Scientist: The target is a Crinkler effector protein N-terminal domain-containing protein from Rhizophagus irregularis.
Target sequence: MLGCFVVGKDKVFIIETDRIKTISQLRNSIKVYKKNVFKTFDANQITLWKVDIPVMKKLKINTDTNIAQNFGAVKLKEDFDTIEEYFGTNPTAKHIHVIVYLLLPDTTVSKSK
Starting antibody Fv, heavy chain (H:) and light chain (L:), each numbered sequentially from its first residue: VH: EVQLVESGGGLIQPGGSLRLSCVVSGFSNFLSAFSWIRQAPGKGLEWVSVIKGGDYTHYADSVKGRFTISRDSSQNTLYLQMNSLRAEDTAVYYCARLSKIRPAWGQGTLVTVSS VL: DIQMTQSPSPLSASVGDRVTITCQASQDIEYELNWYQQKPGKAPKLLIHDAFHLQAGVPSRFSGSGSGTDFTFTISSLQPEDIATYYCQQSYSDSSTFGGGTKVEIK

Computed backbone of the complex, before any changes:
């Protein structure tokens, strides 16, 4: 099970990983689980970061937070990599494991479709 | 443990062709990204090509149109087809997994392009 | 493609010295810069990924910092076994370009 947190929201949610093998499948599962938040975005506009921090640390995470520096976050870029490769088989309970960012449709970043 | 073993290097004349092979073991995710990196004698590392997913490939400008990366998942083998070879293609060629979590490099195979 | 400019090249230092190598990207690559060590006749070895994350088994005298376009690699106290060529490499794009390398030698 992976604890997930969308930056700009207030709740941590859980994604079950029994049937999710790849980063691409994880991204799609997050999109389906939070469909009201993501309904206007492609899966590629959802950026995922690996972390391992207690759930209460979500209070320190906003759109201006440098999570790579502050929490050792690592971007999950390789869609075909496995979840087990990044998180192992027993992720820490009551932790955030995935931080989720949205790329807005009008962003100037070249990775938007 | 991920292990990569290159083969197929050798001496070839300019304009010739070679196919390099890289056998992957200890790893079952065949859609993962794998790269070729080369190093000319006494020079630095130069990225050559990547393959990932079903059909995604990308090439350095210096080899585009001459080199083709491919893989055969039934054989756990990556290939680099090198055509229209030039003296500046002389290098040790590494296959590598440039992963952040489980990186792996082969020991390299030498390609020498000389008259 | 993203150009990676590495300095100094070469670098001479004494055992016990603090060694610093810099790497500059031609565009913002966030934290997606990695550091490799290569000893003669060997394949490169990943030491640091994403600017400051040490690979397992890498001694704590190795460290990295930086973001955006400017990155630093540090050996806090140079040991004889650290004589090697060091490369930065960006993983921001699919064209995983390397810096020109820094050969570290004992003077």
The structures are computed models, and whether each change helps or hurts binding is likewise a computed prediction that no experiment has confirmed.

Scientist: With the starting design as the baseline, what happens with H:Asn29Arg, in CDR-H1?

Colleague: This mutant is less likely to bind than the baseline, by the model. H:Asn29 uses its side chain to hydrogen-bond the backbone of target Phe80, and it also rests against target Thr82. H:Arg29 keeps the contact with Thr82 but loses the hydrogen bond. A likely reason is that the longer, charged side chain doesn't replace the polar contact that the compact amide makes. The starting design stays the baseline.

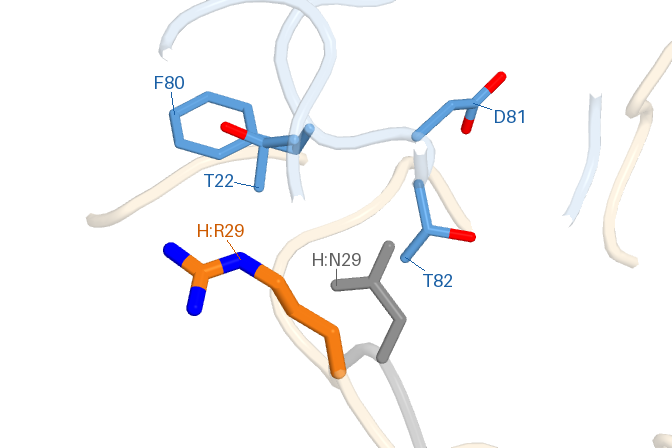
Close-up of H:Asn29Arg, with the old side chain in gray, the new one in orange and target residues Thr22, Phe80, Asp81 and Thr82 in blue. The close-ups each come from a single predicted structure, whose polar contacts are dashed; the text counts only contacts that most of the models share.

Scientist: Next is a double mutant in CDR-H3, H:Ile101Phe + H:Arg102Ser. How does it compare?

Colleague: It outperforms the baseline in silico. H:Ile101 lies against target Glu85 and Tyr86; H:Phe101 keeps both and reaches target Lys50 as well. At the neighboring position, H:Arg102 only leans on Glu85, whereas H:Ser102 hydrogen-bonds to it. H:Ser99 also gains a hydrogen bond to Glu85. One contact looks unhelpful: L:Asp94 now sits near target Glu78, and both are negative. The larger aromatic surface of phenylalanine may account for part of the gain, but the substitutions came together, so neither can be credited alone. Both are carried forward in the new baseline.

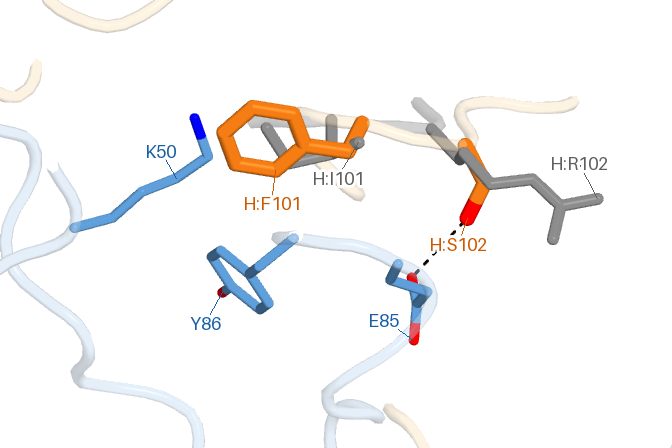
Close-up of H:Ile101Phe and H:Arg102Ser with target residues Lys50, Glu85 and Tyr86.

Scientist: Now the light chain. What does L:Tyr31Asn do in CDR-L1?

Colleague: It is predicted to be damaging. In the baseline, L:Tyr31 hydrogen-bonds to target Asn66 and Gln69 while its ring covers target Ala68. L:Asn31 makes neither hydrogen bond and has only a marginal contact with Ala68. Across the interface, H:Phe101 also loses its contact with target Glu85. Asparagine is polar too, so the shortfall probably comes from its smaller size and missing ring. The baseline keeps L:Tyr31.

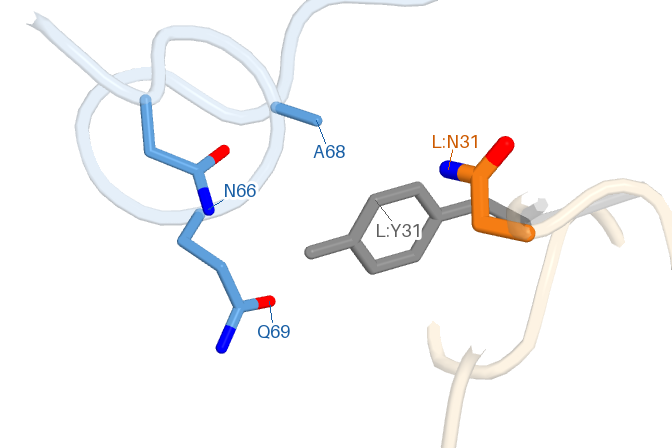
Close-up of L:Tyr31Asn with target residues Asn66, Ala68 and Gln69.

Scientist: Back to the heavy chain: H:Gly53Ile, in CDR-H2. What is the prediction?

Colleague: A large predicted loss. H:Gly53 has only a slight contact with target Phe80, so little direct interaction is at stake. With H:Ile53, though, the model no longer places the antibody on the target with any confidence, so there are no new contacts to read. The likeliest explanation is bulk: isoleucine puts a branched side chain where glycine has none, close to Phe80. The substitution is dropped.

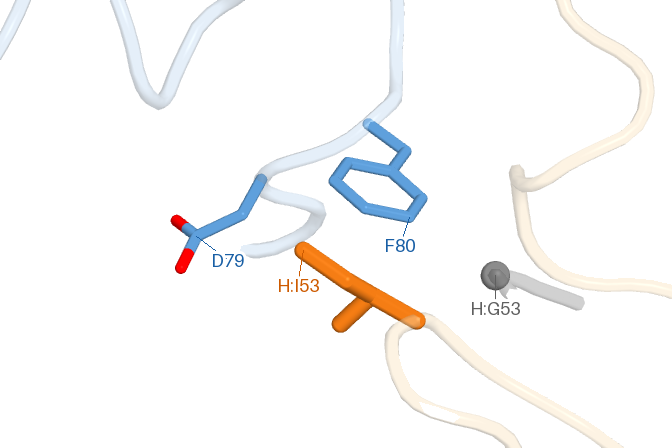
Close-up of H:Gly53Ile with target residues Asp79 and Phe80.

Scientist: The next mutant changes both chains: H:Ser32Leu in CDR-H1 + L:His53Tyr in CDR-L2. Where does it land?

Colleague: It falls far below the baseline in silico. H:Ser32 lightly touches target Phe80 and Asp81. L:His53 does more, with a side-chain hydrogen bond to the backbone of target Gly72 and contacts with Gly72 and Val74. Once both are replaced, the predicted complex is too uncertain to show what either new residue does. Leucine can't offer the polar group that serine has beside Asp81, and tyrosine is larger than histidine, so either could contribute. The pair doesn't tell us which matters, and the baseline is unchanged.

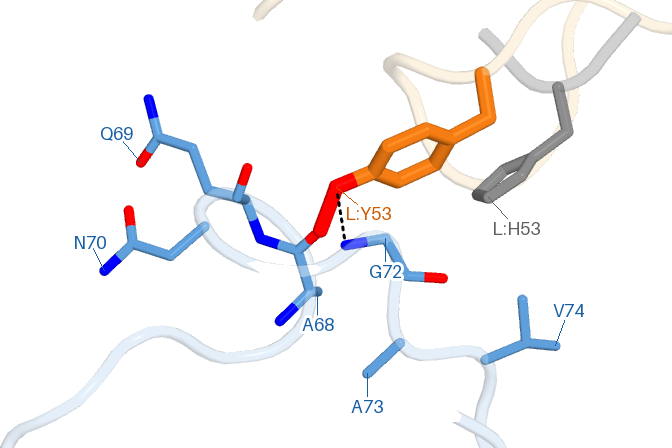
Close-up of L:His53Tyr with target residues Ala68, Gln69, Asn70, Gly72, Ala73 and Val74.

Scientist: What about H:Phe101Lys + L:Ser95Pro, which pairs a CDR-H3 position with one in CDR-L3?

Colleague: This mutant is much less likely to bind, by the model. H:Phe101 lies against target Lys50, Glu85 and Tyr86. H:Lys101 still touches Glu85 and Tyr86, but it brings a positive charge near Lys50, which is also positive. That repulsion, along with the lost aromatic ring, is a plausible cause. L:Asp94 moves away from target Glu78, which ought to help, yet the overall result is still poor. Position L:95 has no lasting contact with the target before or after, though proline's effect on the loop can't be ruled out. Neither substitution is kept.

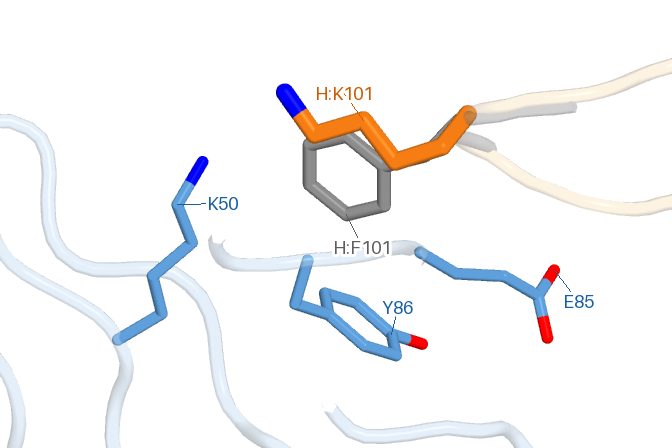
Close-up of H:Phe101Lys with target residues Lys50, Glu85 and Tyr86.

Scientist: Staying in CDR-L3, how does L:Ser96Lys fare?

Colleague: It is predicted to be advantageous. L:Ser96 makes no stable contact with the target, while L:Lys96 forms a salt bridge with target Glu78. The simplest reading is charge pairing: a positive side chain meets an acidic residue that serine leaves alone. As a single substitution, it can take the credit for the predicted gain. L:Lys96 joins the baseline.

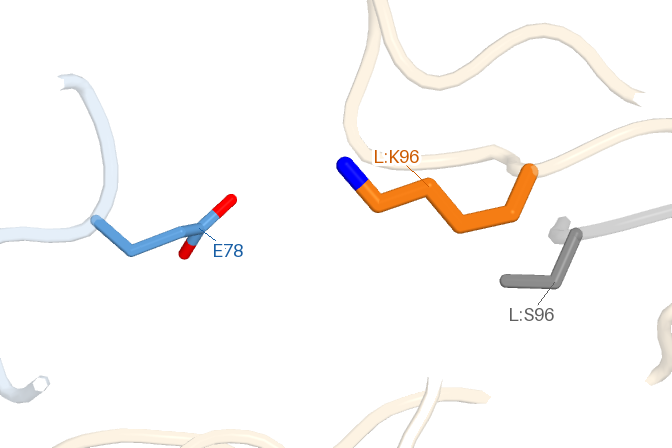
Close-up of L:Ser96Lys with target residue Glu78.

Scientist: On that new baseline, what does H:Ser32Tyr + H:Gly53Ala do?

Colleague: It is predicted to be strongly damaging, even though it adds contacts. H:Tyr32 reaches target Thr82, Glu84 and Glu85, with a hydrogen bond to Glu84. H:Ala53 forms a backbone-to-backbone hydrogen bond with target Phe80, and H:Lys52 and H:Tyr56 now touch Phe80 too. But the whole antibody shifts on the target. H:Asn29 loses its hydrogen bond to the Phe80 backbone and its contact with Thr82, and H:Arg97 loses its salt bridge with Glu85. The new contacts apparently don't make up for the displaced ones. The blame can't be divided between the substitutions, and the baseline stands.

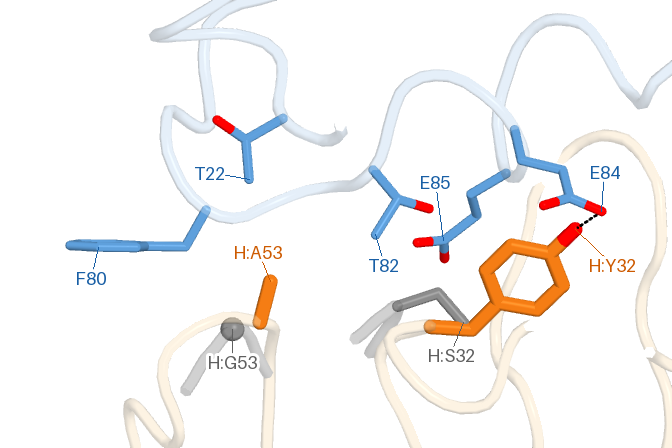
Close-up of H:Ser32Tyr and H:Gly53Ala, the old binder laid onto the new pose, with target residues Thr22, Phe80, Thr82, Glu84 and Glu85.

Scientist: And H:Ser102Leu in CDR-H3 + L:Tyr92Leu in CDR-L3?

Colleague: Again a large predicted loss. H:Ser102 touches target Glu85 and hydrogen-bonds to it. L:Tyr92 hydrogen-bonds to target Lys77 through its backbone, not its ring. With leucine at both positions, the model can't settle on a reliable complex. At H:102, a greasy side chain beside an acidic residue is a reasonable suspect. At L:92, leucine still has a backbone, so the contact alone doesn't explain a loss. The pair leaves the cause open, and neither leucine is kept.

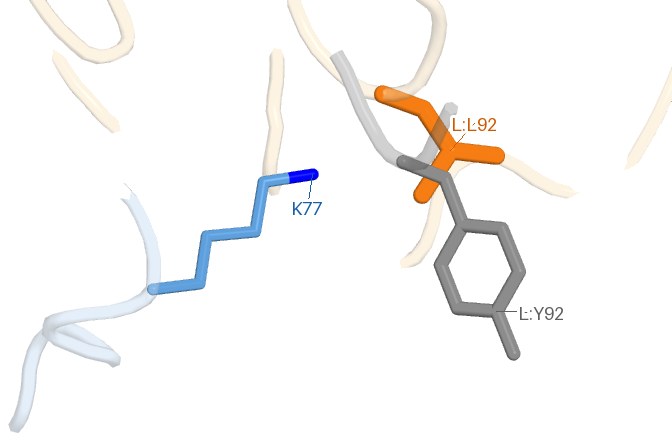
Close-up of L:Tyr92Leu with target residue Lys77.

Scientist: Position H:102 comes up again in H:Ser102Lys + L:Ser93Thr. What does the model say?

Colleague: It outperforms the baseline in silico. H:Lys102 gives up serine's hydrogen bond to target Glu85 but still lies against that residue. L:93, in CDR-L3, has no lasting contact with the target as serine or as threonine. The listed contacts therefore don't fully explain the gain. Lysine's positive charge near acidic Glu85 may help, though no salt bridge is seen, and a contribution from L:Thr93 can't be excluded. Both substitutions enter the baseline.

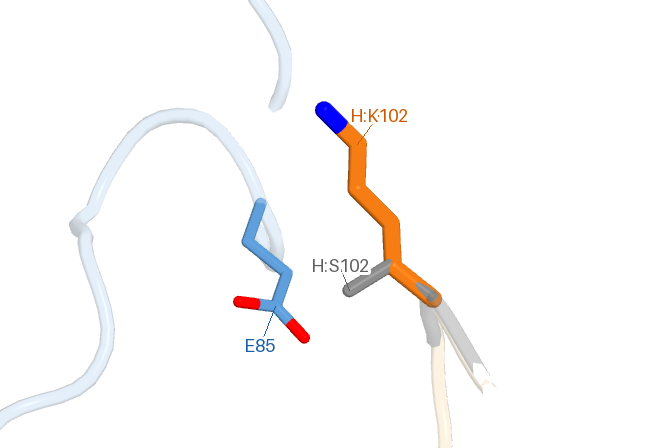
Close-up of H:Ser102Lys with target residue Glu85.

Scientist: H:Ser32 has so far changed only alongside other residues. What does H:Ser32Asp do alone?

Colleague: It is far less likely to bind, by the model. H:Ser32 brushes against target Phe80 and Asp81. With H:Asp32, no dependable arrangement of the complex is predicted. Repulsion is the probable reason, since the new negative charge would sit by Asp81, in an acidic part of the target. Serine stays in the baseline.

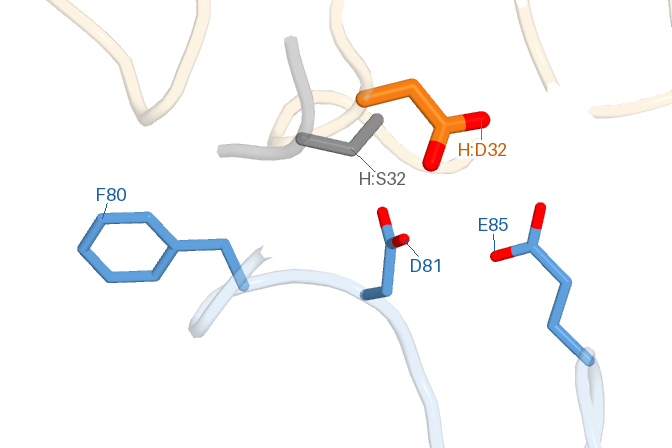
Close-up of H:Ser32Asp with target residues Phe80, Asp81 and Glu85.

Scientist: What about H:His58Asn, in CDR-H2?

Colleague: It is predicted to be tolerated, with binding about the same as the baseline. Neither histidine nor asparagine makes a lasting contact with the target here, which fits the flat result. With no gain to keep, the baseline retains H:His58.

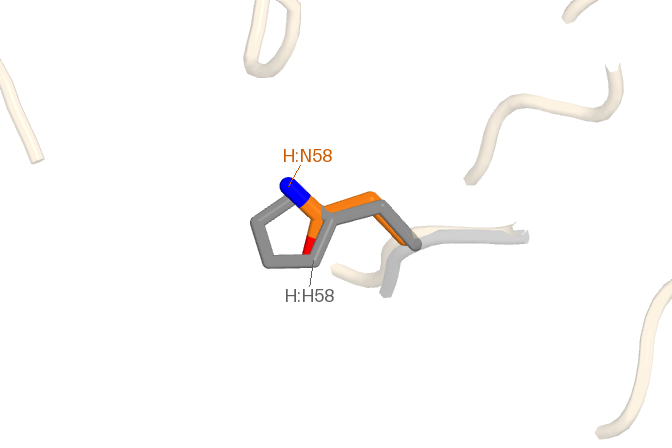
Close-up of H:His58Asn, with no target residue close enough to be drawn.

Scientist: Then H:Phe30Met in CDR-H1 + H:Gly54Tyr in CDR-H2?

Colleague: There is no clear predicted change. H:Gly54 doesn't engage the target, whereas H:Tyr54 lies against target Phe80. H:Ser32 also gains a hydrogen bond to target Asp81, but H:Asn29 loses its contact with Thr82. H:30 makes no stable contact with either side chain. Gains and losses may offset each other, though the pair can't show that. The baseline is unchanged.

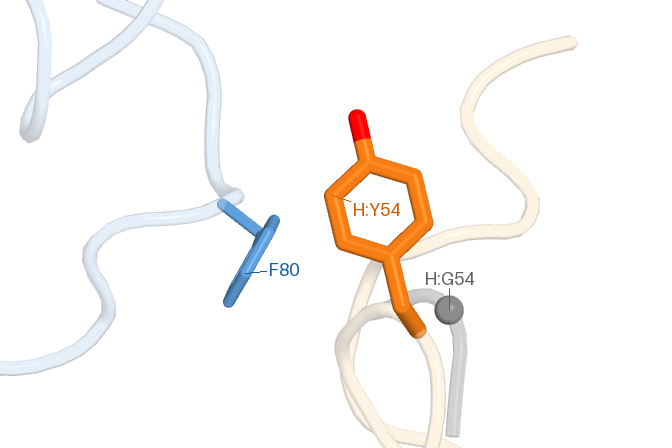
Close-up of H:Gly54Tyr with target residue Phe80.

Scientist: Does H:Gly54Tyr fare differently when joined to H:His58Asn?

Colleague: No, this mutant also performs on a par with the baseline in silico. H:Tyr54 again covers part of target Phe80, and H:Asn58 again stays clear of the target. This time H:Asn29 has no recorded loss, yet there is still no advantage. The added aromatic contact seems to be worth little here. Neither substitution is carried forward.

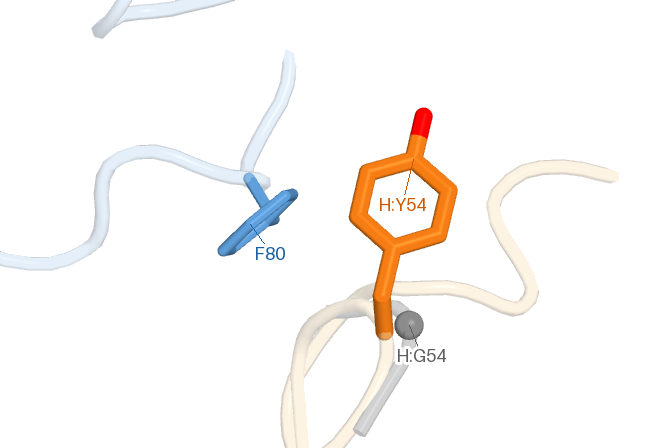
Close-up of H:Gly54Tyr with target residue Phe80.

Scientist: In CDR-L1, what does L:Asp28Ser do?

Colleague: The model sees it as neutral. Neither aspartate nor serine holds a lasting contact with the target, so removing this negative charge has no visible consequence at the interface. L:Asp28 remains in the baseline.

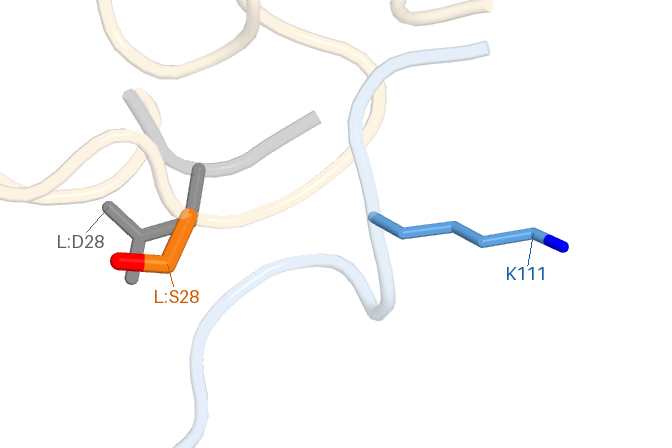
Close-up of L:Asp28Ser with target residue Lys111.

Scientist: And L:Lys96Leu, at the CDR-L3 position changed earlier?

Colleague: It is predicted to be severely damaging. L:Lys96 forms the salt bridge with target Glu78, while L:Leu96 makes no stable contact at all. Leucine has no charge to pair with glutamate, which is the likely reason. The baseline keeps lysine.

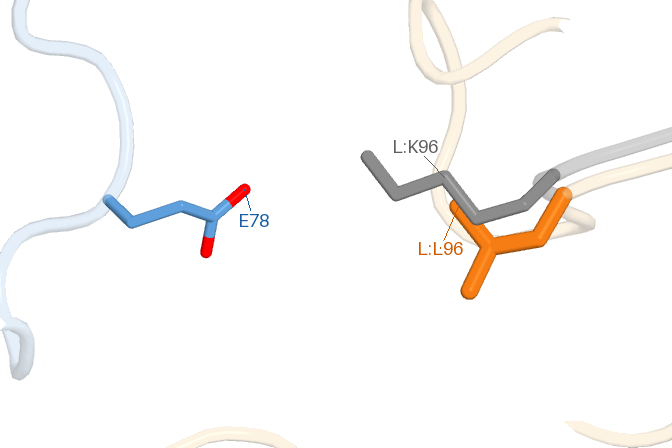
Close-up of L:Lys96Leu with target residue Glu78.

Scientist: So which design finishes as the overall best?

Colleague: The baseline that has stood since H:Ser102Lys + L:Ser93Thr. Relative to the starting design it carries H:Ile101Phe, H:Arg102Lys, L:Ser93Thr and L:Ser96Lys, and it is predicted to be far more likely to bind.
Final design: VH: EVQLVESGGGLIQPGGSLRLSCVVSGFSNFLSAFSWIRQAPGKGLEWVSVIKGGDYTHYADSVKGRFTISRDSSQNTLYLQMNSLRAEDTAVYYCARLSKFKPAWGQGTLVTVSS VL: DIQMTQSPSPLSASVGDRVTITCQASQDIEYELNWYQQKPGKAPKLLIHDAFHLQAGVPSRFSGSGSGTDFTFTISSLQPEDIATYYCQQSYTDSKTFGGGTKVEIK

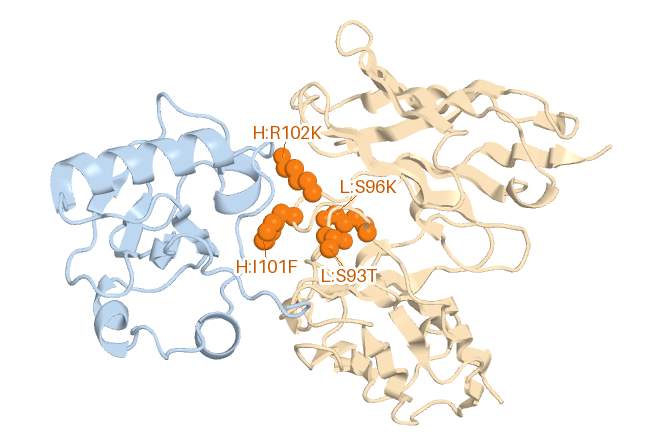
The whole final complex, with the target in pale blue, the binder in pale orange and the side chains that differ from the start as orange spheres.

Scientist: What does this target want from a binder?

Colleague: The predictions favor matching its charges. On the heavy-chain side the target is largely acidic. L:Lys96 pairs with Glu78, and both serine and leucine are predicted to be worse there. H:Lys52 also pairs with Glu78, and H:Arg97 with Asp81 and Glu85; neither was varied, so their value is inferred from contacts alone. Toward the light chain the target offers lysines, which L:Glu30 and L:Glu32 meet at Lys75 and Lys77. Those are also untested.

Scientist: And the uncharged positions?

Colleague: H:101 favors a large aromatic side chain against Lys50, Glu85 and Tyr86, and a lysine there looks risky, although each result came from a pair. L:31 favors tyrosine, which combines a ring over Ala68 with hydrogen bonding. H:29 favors asparagine, for its bond to the Phe80 backbone. At H:102, lysine looks best and leucine doubtful, again only from pairs.

Scientist: What should be avoided?

Colleague: Bulk at H:53, where isoleucine alone is predicted to be very damaging, and a negative charge at H:32. Leucine and tyrosine at H:32 also appear in poor pairs, so small, uncharged serine is the safer choice. L:His53 is worth keeping for its contacts at Gly72 and Val74, though its one replacement was tested only in a pair. Finally, extra contact isn't a goal in itself: H:Tyr54 covers Phe80 without a predicted benefit, and H:Ser32Tyr + H:Gly53Ala gains contacts while disturbing better ones.